# Changing a helical minibinder against a Pseudomonas chemotaxis protein

The starting design is a 76-residue minibinder that lays two helices against a helical surface of a methyl-accepting chemotaxis protein from Pseudomonas.

Target sequence: MYAQAQDSLGEVEQQQVQLSQIATAATQLAATAQSVAQSCEEAAVDAVQTREIAMQSSQRSSRTSASMHQLGERLGDASVTLKQLREQAQQINRIVDVIKGIAEQTNLLALNAAIEAARAGDQGRGFAVVADEVRSLSQRTQESTKEIGQTVGDLQTVVSQAVALMEEANRQAEGDVGSVVAMGGDLENIAEAVQRVSDRLAQIATAAEQQAATADEVSGNIQQIDQAASQLLSGAQSVSAAAEQMQRGSEGLQRNTGRFQLS

Starting binder sequence: RKTHTTTSTEIRRQIEQAQRQRNEQQLRMVQRHAARARTTDSPRVKEVLRRLMRRFVRRTTDPETRREMERILAAL

In silico complex, binder last:
């Protein structure tokens, strides 16, 4: 009786150490589960914000694509206009060549007239003045057509460079449209993937909250086991005290009985 | 008897302390969500944050902490 009560006290004391260890583990599990749930909630808010940014960027991509198509059209129109200008410059160059030829013929006619006026002596003096003036005018015309020809040549060079730049810009715009369209598709895919991440985060948060509830239940069970252990401890102490009283009474009875035997 | 009483008191104290720490953490999260709701330009993000704060209010078991959370949510 007394030895069994003492063994029970030892077992209860060991059980209390184990209960403390389980309580520590349960409270840590509940805290960890709550932290996981809170992290999932923060990540879910971030996912909503990221999806909005992706959708806004996709709309910007569409507007950029439309603007680039319009740019391509304007570049094509500019190229056509520049090619027309080049054709007009070529026409001016042909006209300048004709004027150059007329000036050359006029110069020769004036030279011949000046020679004949010189051969006529004093009778040709008035004609000589006119012939020299016509020759001077012809030479000034030749110099002016040379200057025009040089200017038109420079213009043709600049126009050809501008056409090449327009065609290069158009090819670049066409390539950029393809890249922008692909970007829009990628942004929509990102929005869908982020939505799936948000859904998974909600599932994890729910599981974490269930873990926290289970850990709280374990803590409650620990408190109930602790109460039962206290009742067992109290009962074992009462049994030990009763056994000690019984032992003292028995020892007293043996002493009294021995007095009667010794007579 | 002293060892048993000290261990049982520490079990109750550990559980109570953990509950207080979790209540404080939950309140800080509601305050954080409220601060984020005040600074965001997105009505959708603001509504998600309000839903999260309402979830904390429903799940919090401590009446004092719940009342403070409700006050913060009402101020939005």
């Amino acid at each position: 009786m007394y030895a069994q009560a003492q063994d029970s006290l030892g077992e209860v004391e060991q059980q209390q150490v184990q209960l403390s260890q389980i309580a520590t583990a349960a409270t840590q599990l509940a805290a960890t589960a709550q932290s996981v749930a809170q992290s999932c909630e923060e990540a879910a808010v971030d996912a909503v914000q990221t999806r909005e940014i992706a959708m806004q960027s996709s709309q910007r991509s569409s507007r950029t694509s439309a603007s680039m198509h319009q740019l391509g059209e304007r570049l094509g129109d500019a190229s056509v206009t520049l090619k027309q200008l080049r054709e007009q410059a070529q026409q001016i160059n042909r006209i300048v060549d004709v004027i150059k030829g007329i000036a050359e013929q006029t110069n020769l006619l004036a030279l011949n007239a000046a020679i004949e006026a010189a051969r006529a002596g004093d009778q040709g003096r008035g004609f000589a003045v006119v012939a020299d003036e016509v020759r001077s005018l012809s030479q000034r015309t030749q110099e002016s057509t040379k200057e025009i020809g040089q200017t038109v040549g420079d213009l043709q060079t600049v126009v050809s460079q501008a056409v090449a730049l327009m065609e290069e810009a158009n090819r670049q715009a066409e390539g950029d449209v393809g890249s922008v369209v692909a970007m829009g598709g990628d942004l929509e895919n990102i929005a869908e993937a982020v939505q799936r991440v948000s859904d998974r985060l909600a599932q994890i948060a729910t599981a974490a909250e269930q873990q926290a509830a289970t850990a709280d239940e374990v803590s409650g069970n620990i408190q109930q086991i602790d109460q039962a252990a206290s009742q067992l401890l109290s009962g074992a102490q009462s049994v030990s005290a009763a056994a000690e009283q019984m032992q003292r009474g028995s020892e007293g009875l043996q002493r009294n009985t021995g007095r009667f035997q010794l007579s | 008897r002293k060892t048993h009483t000290t261990t049982s008191t520490e079990i109750r104290r550990q559980i109570e302390q953990a509950q207080r720490q979790r209540n404080e953490q939950q309140l800080r999260m509601v305050q954080r969500h409220a601060a984020r709701a005040r600074t965001t330009d997105s009505p959708r993000v603001k509504e998600v944050l309000r839903r999260l704060m309402r979830r904390f209010v429903r799940r919090t078991t401590d009446p004092e902490t719940r009342r403070e959370m409700e006050r913060i949510l009402a101020a939005l």

The binder's first helix runs along the target from Gln16 and Leu233 at one end, past Thr27 and Gln34, to Val45 and Gln49 at the other. Its second helix lies beside target Glu52, Val45, Glu41 and Glu209. All structures and outcomes here come from computed models of the complex, not from measurements. Each round alters the current lead, initially the starting design, and is compared with it.

## Round 1: p.Met29Phe

With p.Met29Phe, the design is expected to be a stronger binder. Met29, on the first helix, rests against target Gln38 and Glu42, whereas the phenylalanine engages Gln38. Nearby, binder Arg22 gains contact with target Ala31, and binder Gln25 and Gln26 form hydrogen bonds to target Gln34. The rigid ring may help this stretch of helix settle against the target. The variant becomes the current lead.

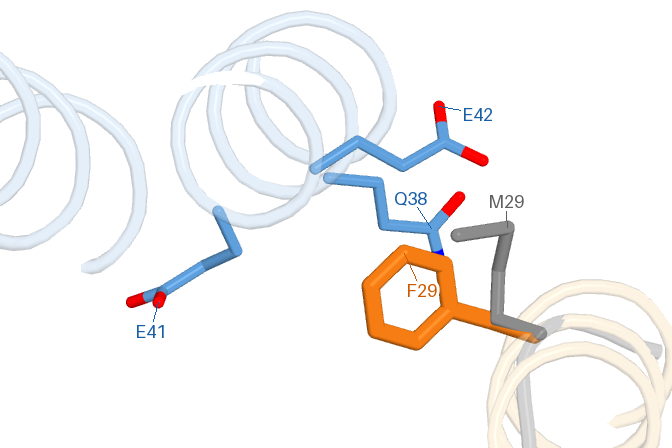
The p.Met29Phe change beside target Gln38, Glu41 and Glu42, with the old side chain in gray, the new one in orange and target residues in blue. Each close-up shows one of several predicted models, with close polar atoms joined by dashes; the text counts only contacts that most of the models share.

## Round 2: p.Leu49Ile

The change p.Leu49Ile leaves predicted affinity about level. On the second helix, either side chain meets target Val45, as expected of two hydrophobic residues of equal size. Binder Phe29 picks up a contact with target Glu41 without evident benefit, and the current lead stays.

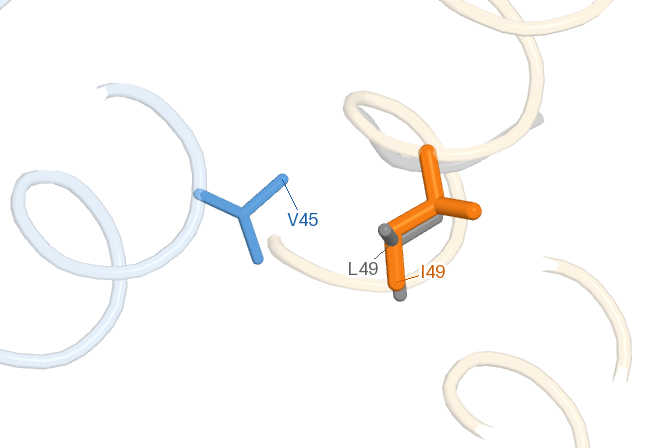
The p.Leu49Ile change beside target Val45.

## Round 3: p.Val48Glu, p.Leu49Ile and p.Leu52Ile

Together, p.Val48Glu, p.Leu49Ile and p.Leu52Ile are predicted to improve binding. All three lie on the second helix. Binder Val48 touches the target's own Val48, and the longer glutamate reaches target Val45 as well. Ile49 and Ile52 keep the leucines' partners, target Val45 and Glu41 respectively.

Since p.Leu49Ile alone makes little difference, the gain probably involves the other changes or the combination, but no single change can take the credit. All three enter the current lead.

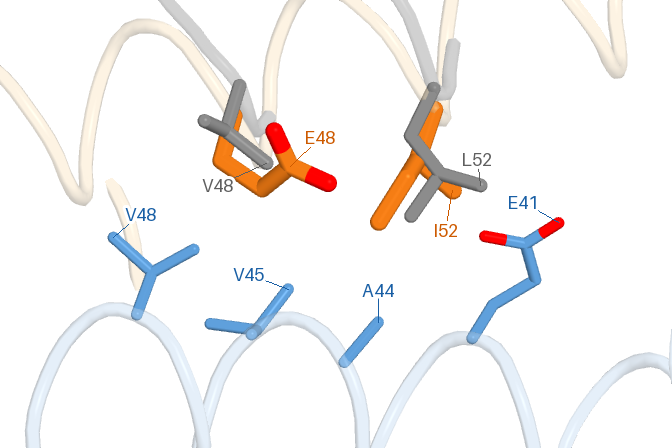
The p.Val48Glu and p.Leu52Ile changes with target Glu41, Ala44, Val45 and Val48.

## Round 4: p.Arg22Lys

Predicted affinity falls sharply with p.Arg22Lys. Midway along the first helix, Arg22 lies against target Ala30, Ala31 and Gln34, hydrogen-bonds to Gln34 and forms a salt bridge with Asp216. Lysine preserves the salt bridge and part of the Gln34 interaction but loses the alanines. Binder Gln26 also lets go of Gln34. Positive charge alone seems insufficient where arginine's broad, flat guanidinium group can both pack and donate hydrogen bonds. Arg22 stays.

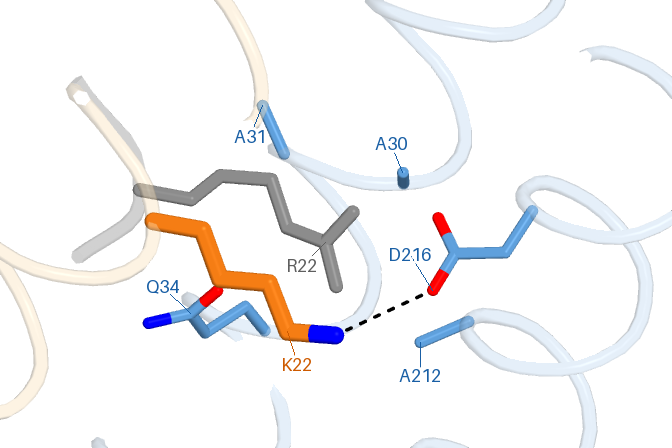
The p.Arg22Lys change among target Ala30, Ala31, Gln34, Ala212 and Asp216.

## Round 5: p.Ala18Leu

The p.Ala18Leu variant ranks far worse than the current lead. Ala18, a turn before Arg22, sets its methyl group against target Thr27. With leucine, the binder cannot be placed reliably, so there are no new contacts to interpret. A plausible reading is that the helices approach too closely here to admit a larger side chain. The change is dropped.

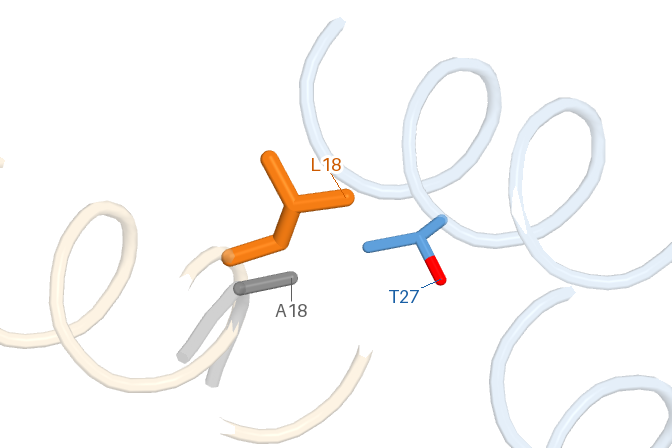
The p.Ala18Leu change opposite target Thr27.

## Round 6: p.Ile15Ser

With p.Ile15Ser, the design is expected to be a much weaker binder. Ile15, on the first helix, spans target Ala23, Ser219 and Gln223, while the serine variant yields no trustworthy model of the complex. A short, polar side chain probably leaves this space unfilled and removes hydrophobic surface that holds the helix in place. Ile15 is retained.

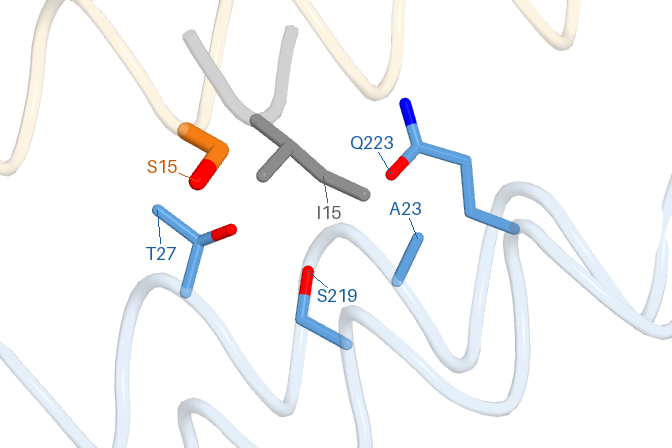
The p.Ile15Ser change with target Ala23, Thr27, Ser219 and Gln223.

## Round 7: p.Phe29Met

Restoring the original residue through p.Phe29Met is predicted to impair binding. In this background, both side chains touch target Gln38 and Glu42. The difference lies nearby: binder Arg22 loses target Ala31, and binder Gln26 loses its hydrogen bond to target Gln34. Both interactions arrive with phenylalanine in round 1, which supports the idea that the ring helps position its neighbors. Phe29 stays.

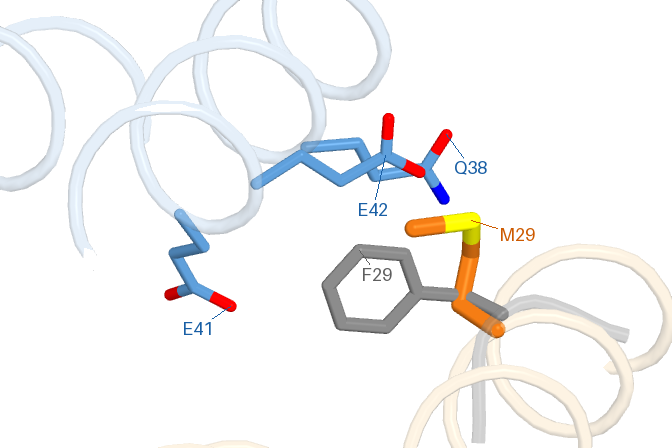
The p.Phe29Met change beside target Gln38, Glu41 and Glu42.

## Round 8: p.Ile11Arg

The p.Ile11Arg variant ranks about even with the current lead. Ile11, early in the first helix, contacts target Leu19 and Ser20. Arginine keeps these, extends to Ala23 and Ile222, hydrogen-bonds to Gln16 and Ser20, and pairs with Asp226. However, binder Ile15 loses target Ala23 and Gln223. That loss, along with the cost of taking a charged group out of water, may cancel the gains. The change is not adopted.

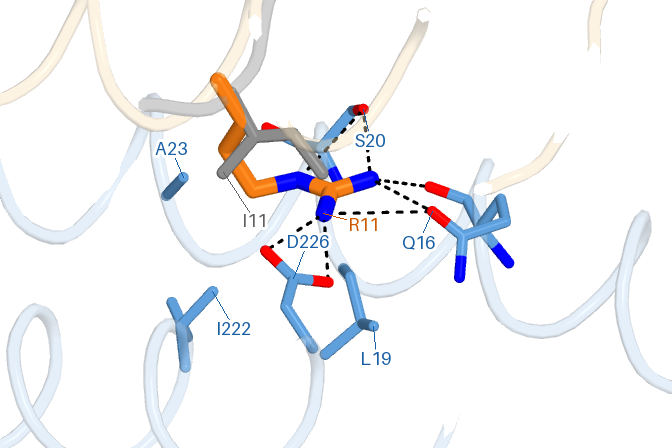
The p.Ile11Arg change among target Gln16, Leu19, Ser20, Ala23, Ile222 and Asp226.

## Round 9: p.Ala18Val

With p.Ala18Val, the design scores far below the current lead. Valine still touches target Thr27, but binder Ile15 loses target Ala23, and binder Glu48 loses target Val45. Even this modest increase in bulk seems to disturb how both helices sit, and valine also favors a helix less than alanine does. Ala18 is kept.

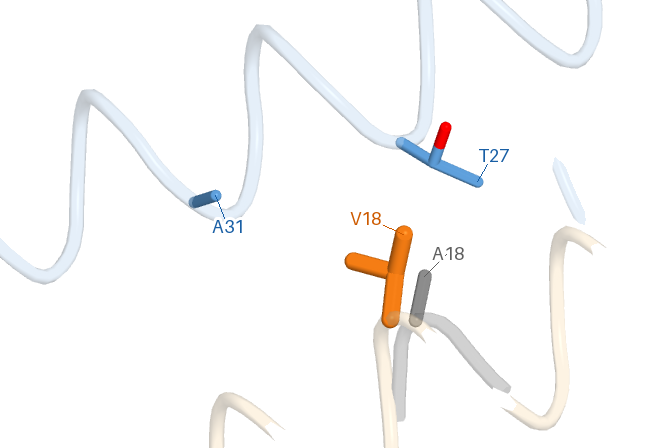
The p.Ala18Val change near target Thr27 and Ala31.

## Round 10: p.Ala18Ile

Predicted affinity falls steeply with p.Ala18Ile. The contact with target Thr27 survives and binder Phe29 gains target Glu41, but binder Ile15 and Glu48 part from target Ser219 and Val45 respectively. Leucine, valine and isoleucine branch differently yet all rank poorly, which points to size as the shared problem. The current lead is unchanged.

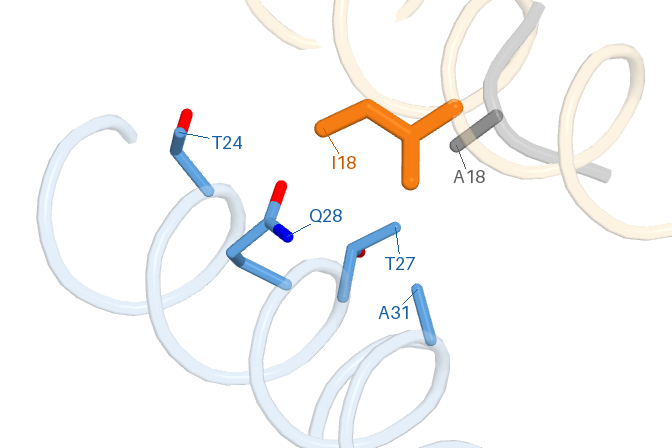
The p.Ala18Ile change with target Thr24, Thr27, Gln28 and Ala31.

## Round 11: p.Ala18Leu, p.Arg44Phe and p.Arg55His

Combining p.Ala18Leu, p.Arg44Phe and p.Arg55His is predicted to impair binding severely. In the current lead, Ala18 meets target Thr27, while on the second helix Arg44 sits near the similarly charged target Arg51 and Arg55 forms a salt bridge with target Glu41. The changes would remove a possible repulsion along with that bridge, but no dependable binding arrangement emerges. Leu18 alone has the same effect, so little can be learned about the other two. None is kept.

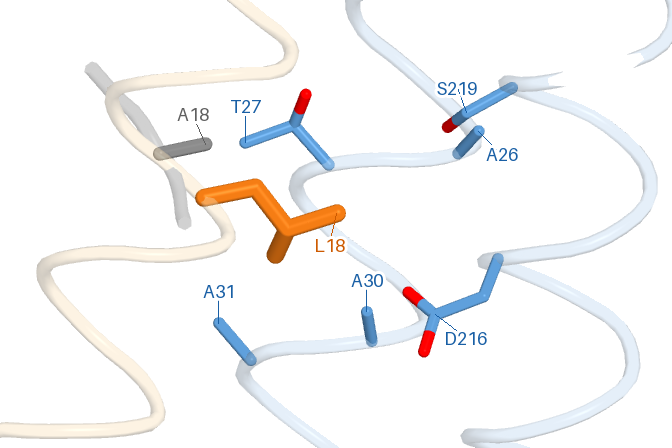
The p.Ala18Leu change with target Ala26, Thr27, Ala30, Ala31, Asp216 and Ser219.

## Round 12: p.Gln14Leu

The change p.Gln14Leu has little effect on predicted affinity. Gln14, on the first helix, touches and hydrogen-bonds to target Thr24. Leucine gives up the bond but lies against both Ala23 and Thr24. Threonine offers a hydroxyl and a methyl group, so polar and nonpolar partners may serve about equally. Gln14 remains.

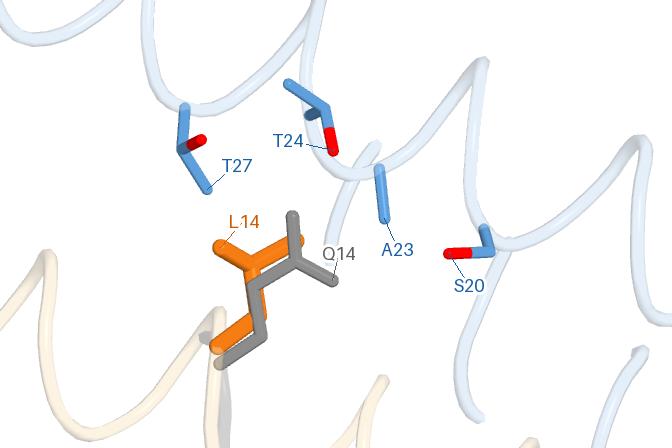
The p.Gln14Leu change with target Ser20, Ala23, Thr24 and Thr27.

## Round 13: p.Gln26Asn

With p.Gln26Asn, the design scores above the current lead. Gln26, on the first helix, touches and hydrogen-bonds to target Gln34. Asparagine, one methylene shorter, hydrogen-bonds to both Gln34 and Gln38, suggesting a better placed amide.

The second helix gains too: binder Arg51 and Arg55 form salt bridges with target Glu41 and Glu209 respectively, and binder Ile52 reaches target Val45. These gains apparently outweigh the contacts lost between binder Ile15 and target Ala23 and between binder Phe29 and target Glu42. Asn26 joins the current lead.

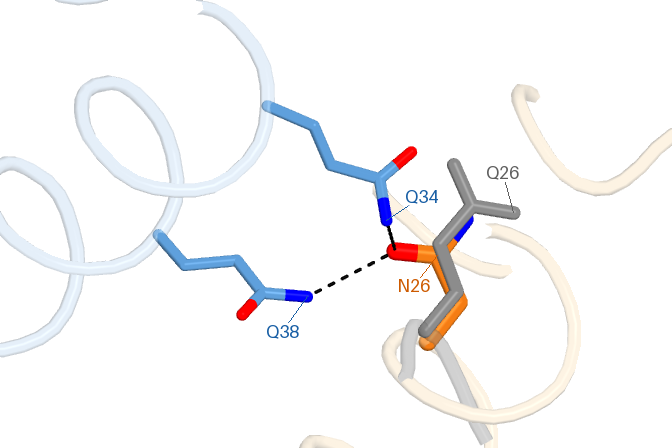
The p.Gln26Asn change beside target Gln34 and Gln38.

## Round 14: p.Arg12Lys

The p.Arg12Lys variant scores about the same as the current lead. Both side chains only graze target Gln223 from the first helix. Unlike at position 22, the exchange happens at the edge of the interface, where arginine's shape probably matters little. It is not carried forward.

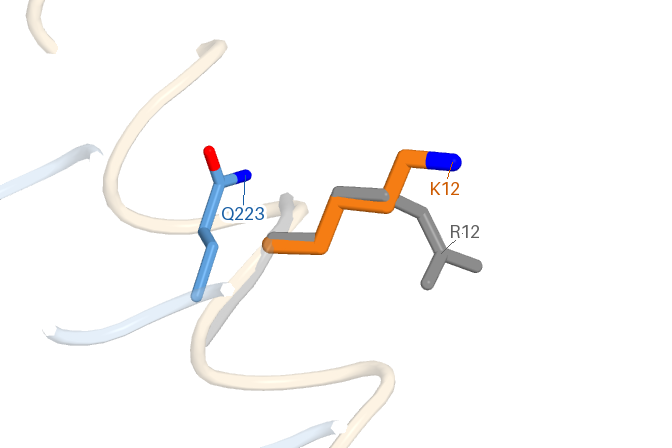
The p.Arg12Lys change near target Gln223.

## Round 15: p.His33Gln

Predicted affinity holds steady with p.His33Gln. Late in the first helix, His33 leans against target Glu42. Glutamine hydrogen-bonds to that residue instead, and binder Phe29 regains contact with it. A hydrogen bond that must compete with water may be worth no more than the packing it replaces. His33 stays.

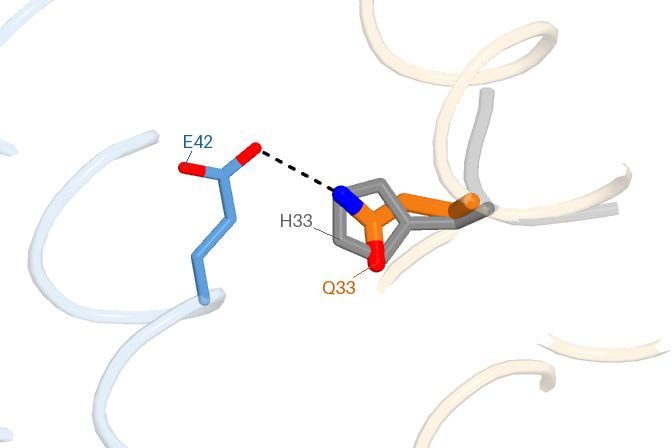
The p.His33Gln change beside target Glu42.

## Round 16: p.Thr7Met

With p.Thr7Met, the design ranks neither clearly better nor worse. Near the start of the first helix, Thr7 touches target Gln16, while the longer, nonpolar methionine reaches Val17 instead. Trading one peripheral contact for another appears to bring little, and the current lead stands.

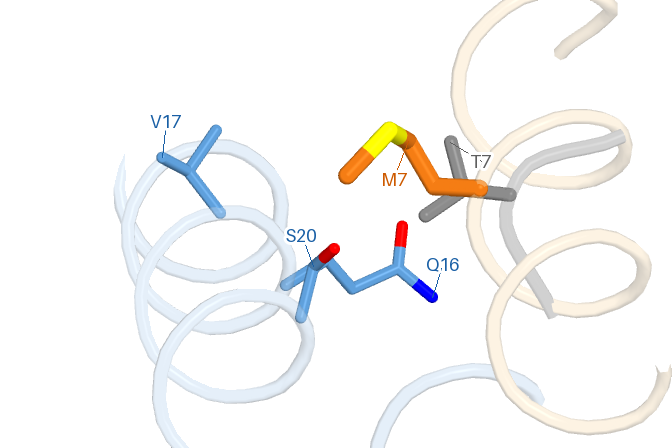
The p.Thr7Met change with target Gln16, Val17 and Ser20.

## Round 17: p.Glu16Ala

The change p.Glu16Ala leaves predicted binding essentially unchanged. Neither residue at this position on the first helix makes a lasting contact with the target, which probably explains why removing the charge matters so little. Binder Glu16 is retained.

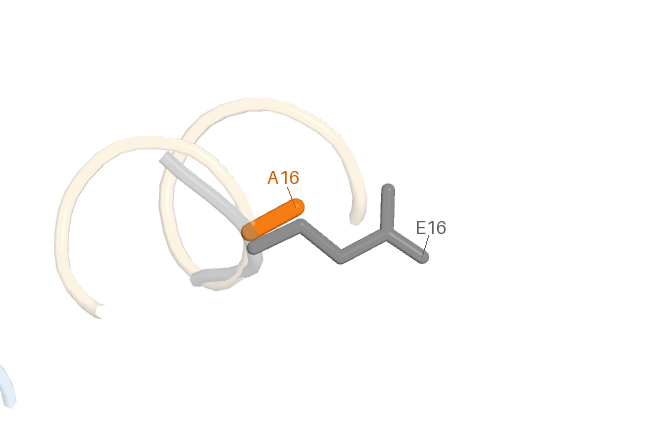
The p.Glu16Ala change, with no target residue near enough to draw.

## Round 18: p.Arg22Asn

With p.Arg22Asn, the design is expected to be a far weaker binder. Asparagine keeps arginine's interactions with target Gln34 but loses Ala30, Ala31 and the salt bridge to Asp216. Binder Phe56 also loses target Ala37, although binder Phe29 gains target Glu42. Lysine keeps the charge and asparagine keeps the Gln34 hydrogen bonds, yet neither covers the alanines. The site seems to need arginine's combination of reach, shape and charge, and Arg22 stays.

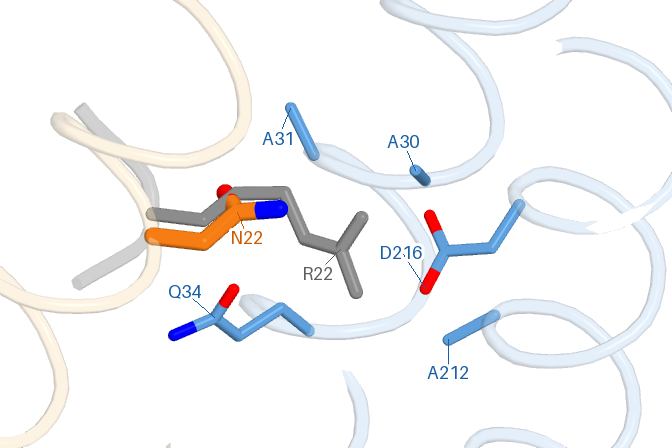
The p.Arg22Asn change among target Ala30, Ala31, Gln34, Ala212 and Asp216.

## The final design and what the target wants

The best design is the one from round 13, carrying p.Gln26Asn, p.Met29Phe, p.Val48Glu, p.Leu49Ile and p.Leu52Ile. It ranks far better than the starting design, and its interface is predicted with confidence.

Final binder sequence: RKTHTTTSTEIRRQIEQAQRQRNEQNLRFVQRHAARARTTDSPRVKEEIRRIMRRFVRRTTDPETRREMERILAAL

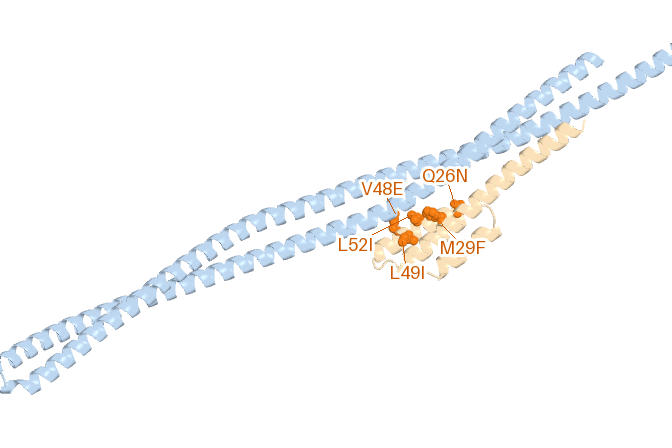
The final complex, with the target in pale blue, the binder in pale orange and side chains that differ from the start as orange spheres.

The predictions favor a close fit along the middle of the binder's first helix. Position 15 suits a bulky hydrophobic residue such as isoleucine against target Ser219 and Gln223. Position 18 calls for a small residue, alanine, opposite target Thr27. Position 22 needs arginine to span target Ala30, Ala31, Gln34 and Asp216. Further along, the models prefer asparagine at 26, bonding to target Gln34 and Gln38, and phenylalanine at 29, resting against Gln38.

On the second helix, the favored design sets Ile49, Ile52 and Phe56 against the surface formed by target Ala37, Glu41 and Val45. Binder Arg51, Arg55 and Arg59 answer the negative charges of target Glu41 and Glu209, though their individual worth is untested. Binder Glu48 is supported only as part of a group, and it lies close to the like charge of target Glu41.

Binder positions 7, 11, 12, 14, 16 and 33 tolerate the replacements tried, and extra contacts there bring no clear predicted gain. The changes to avoid, on these predictions, are added bulk at 18, a small polar residue at 15, and lysine or asparagine in place of Arg22.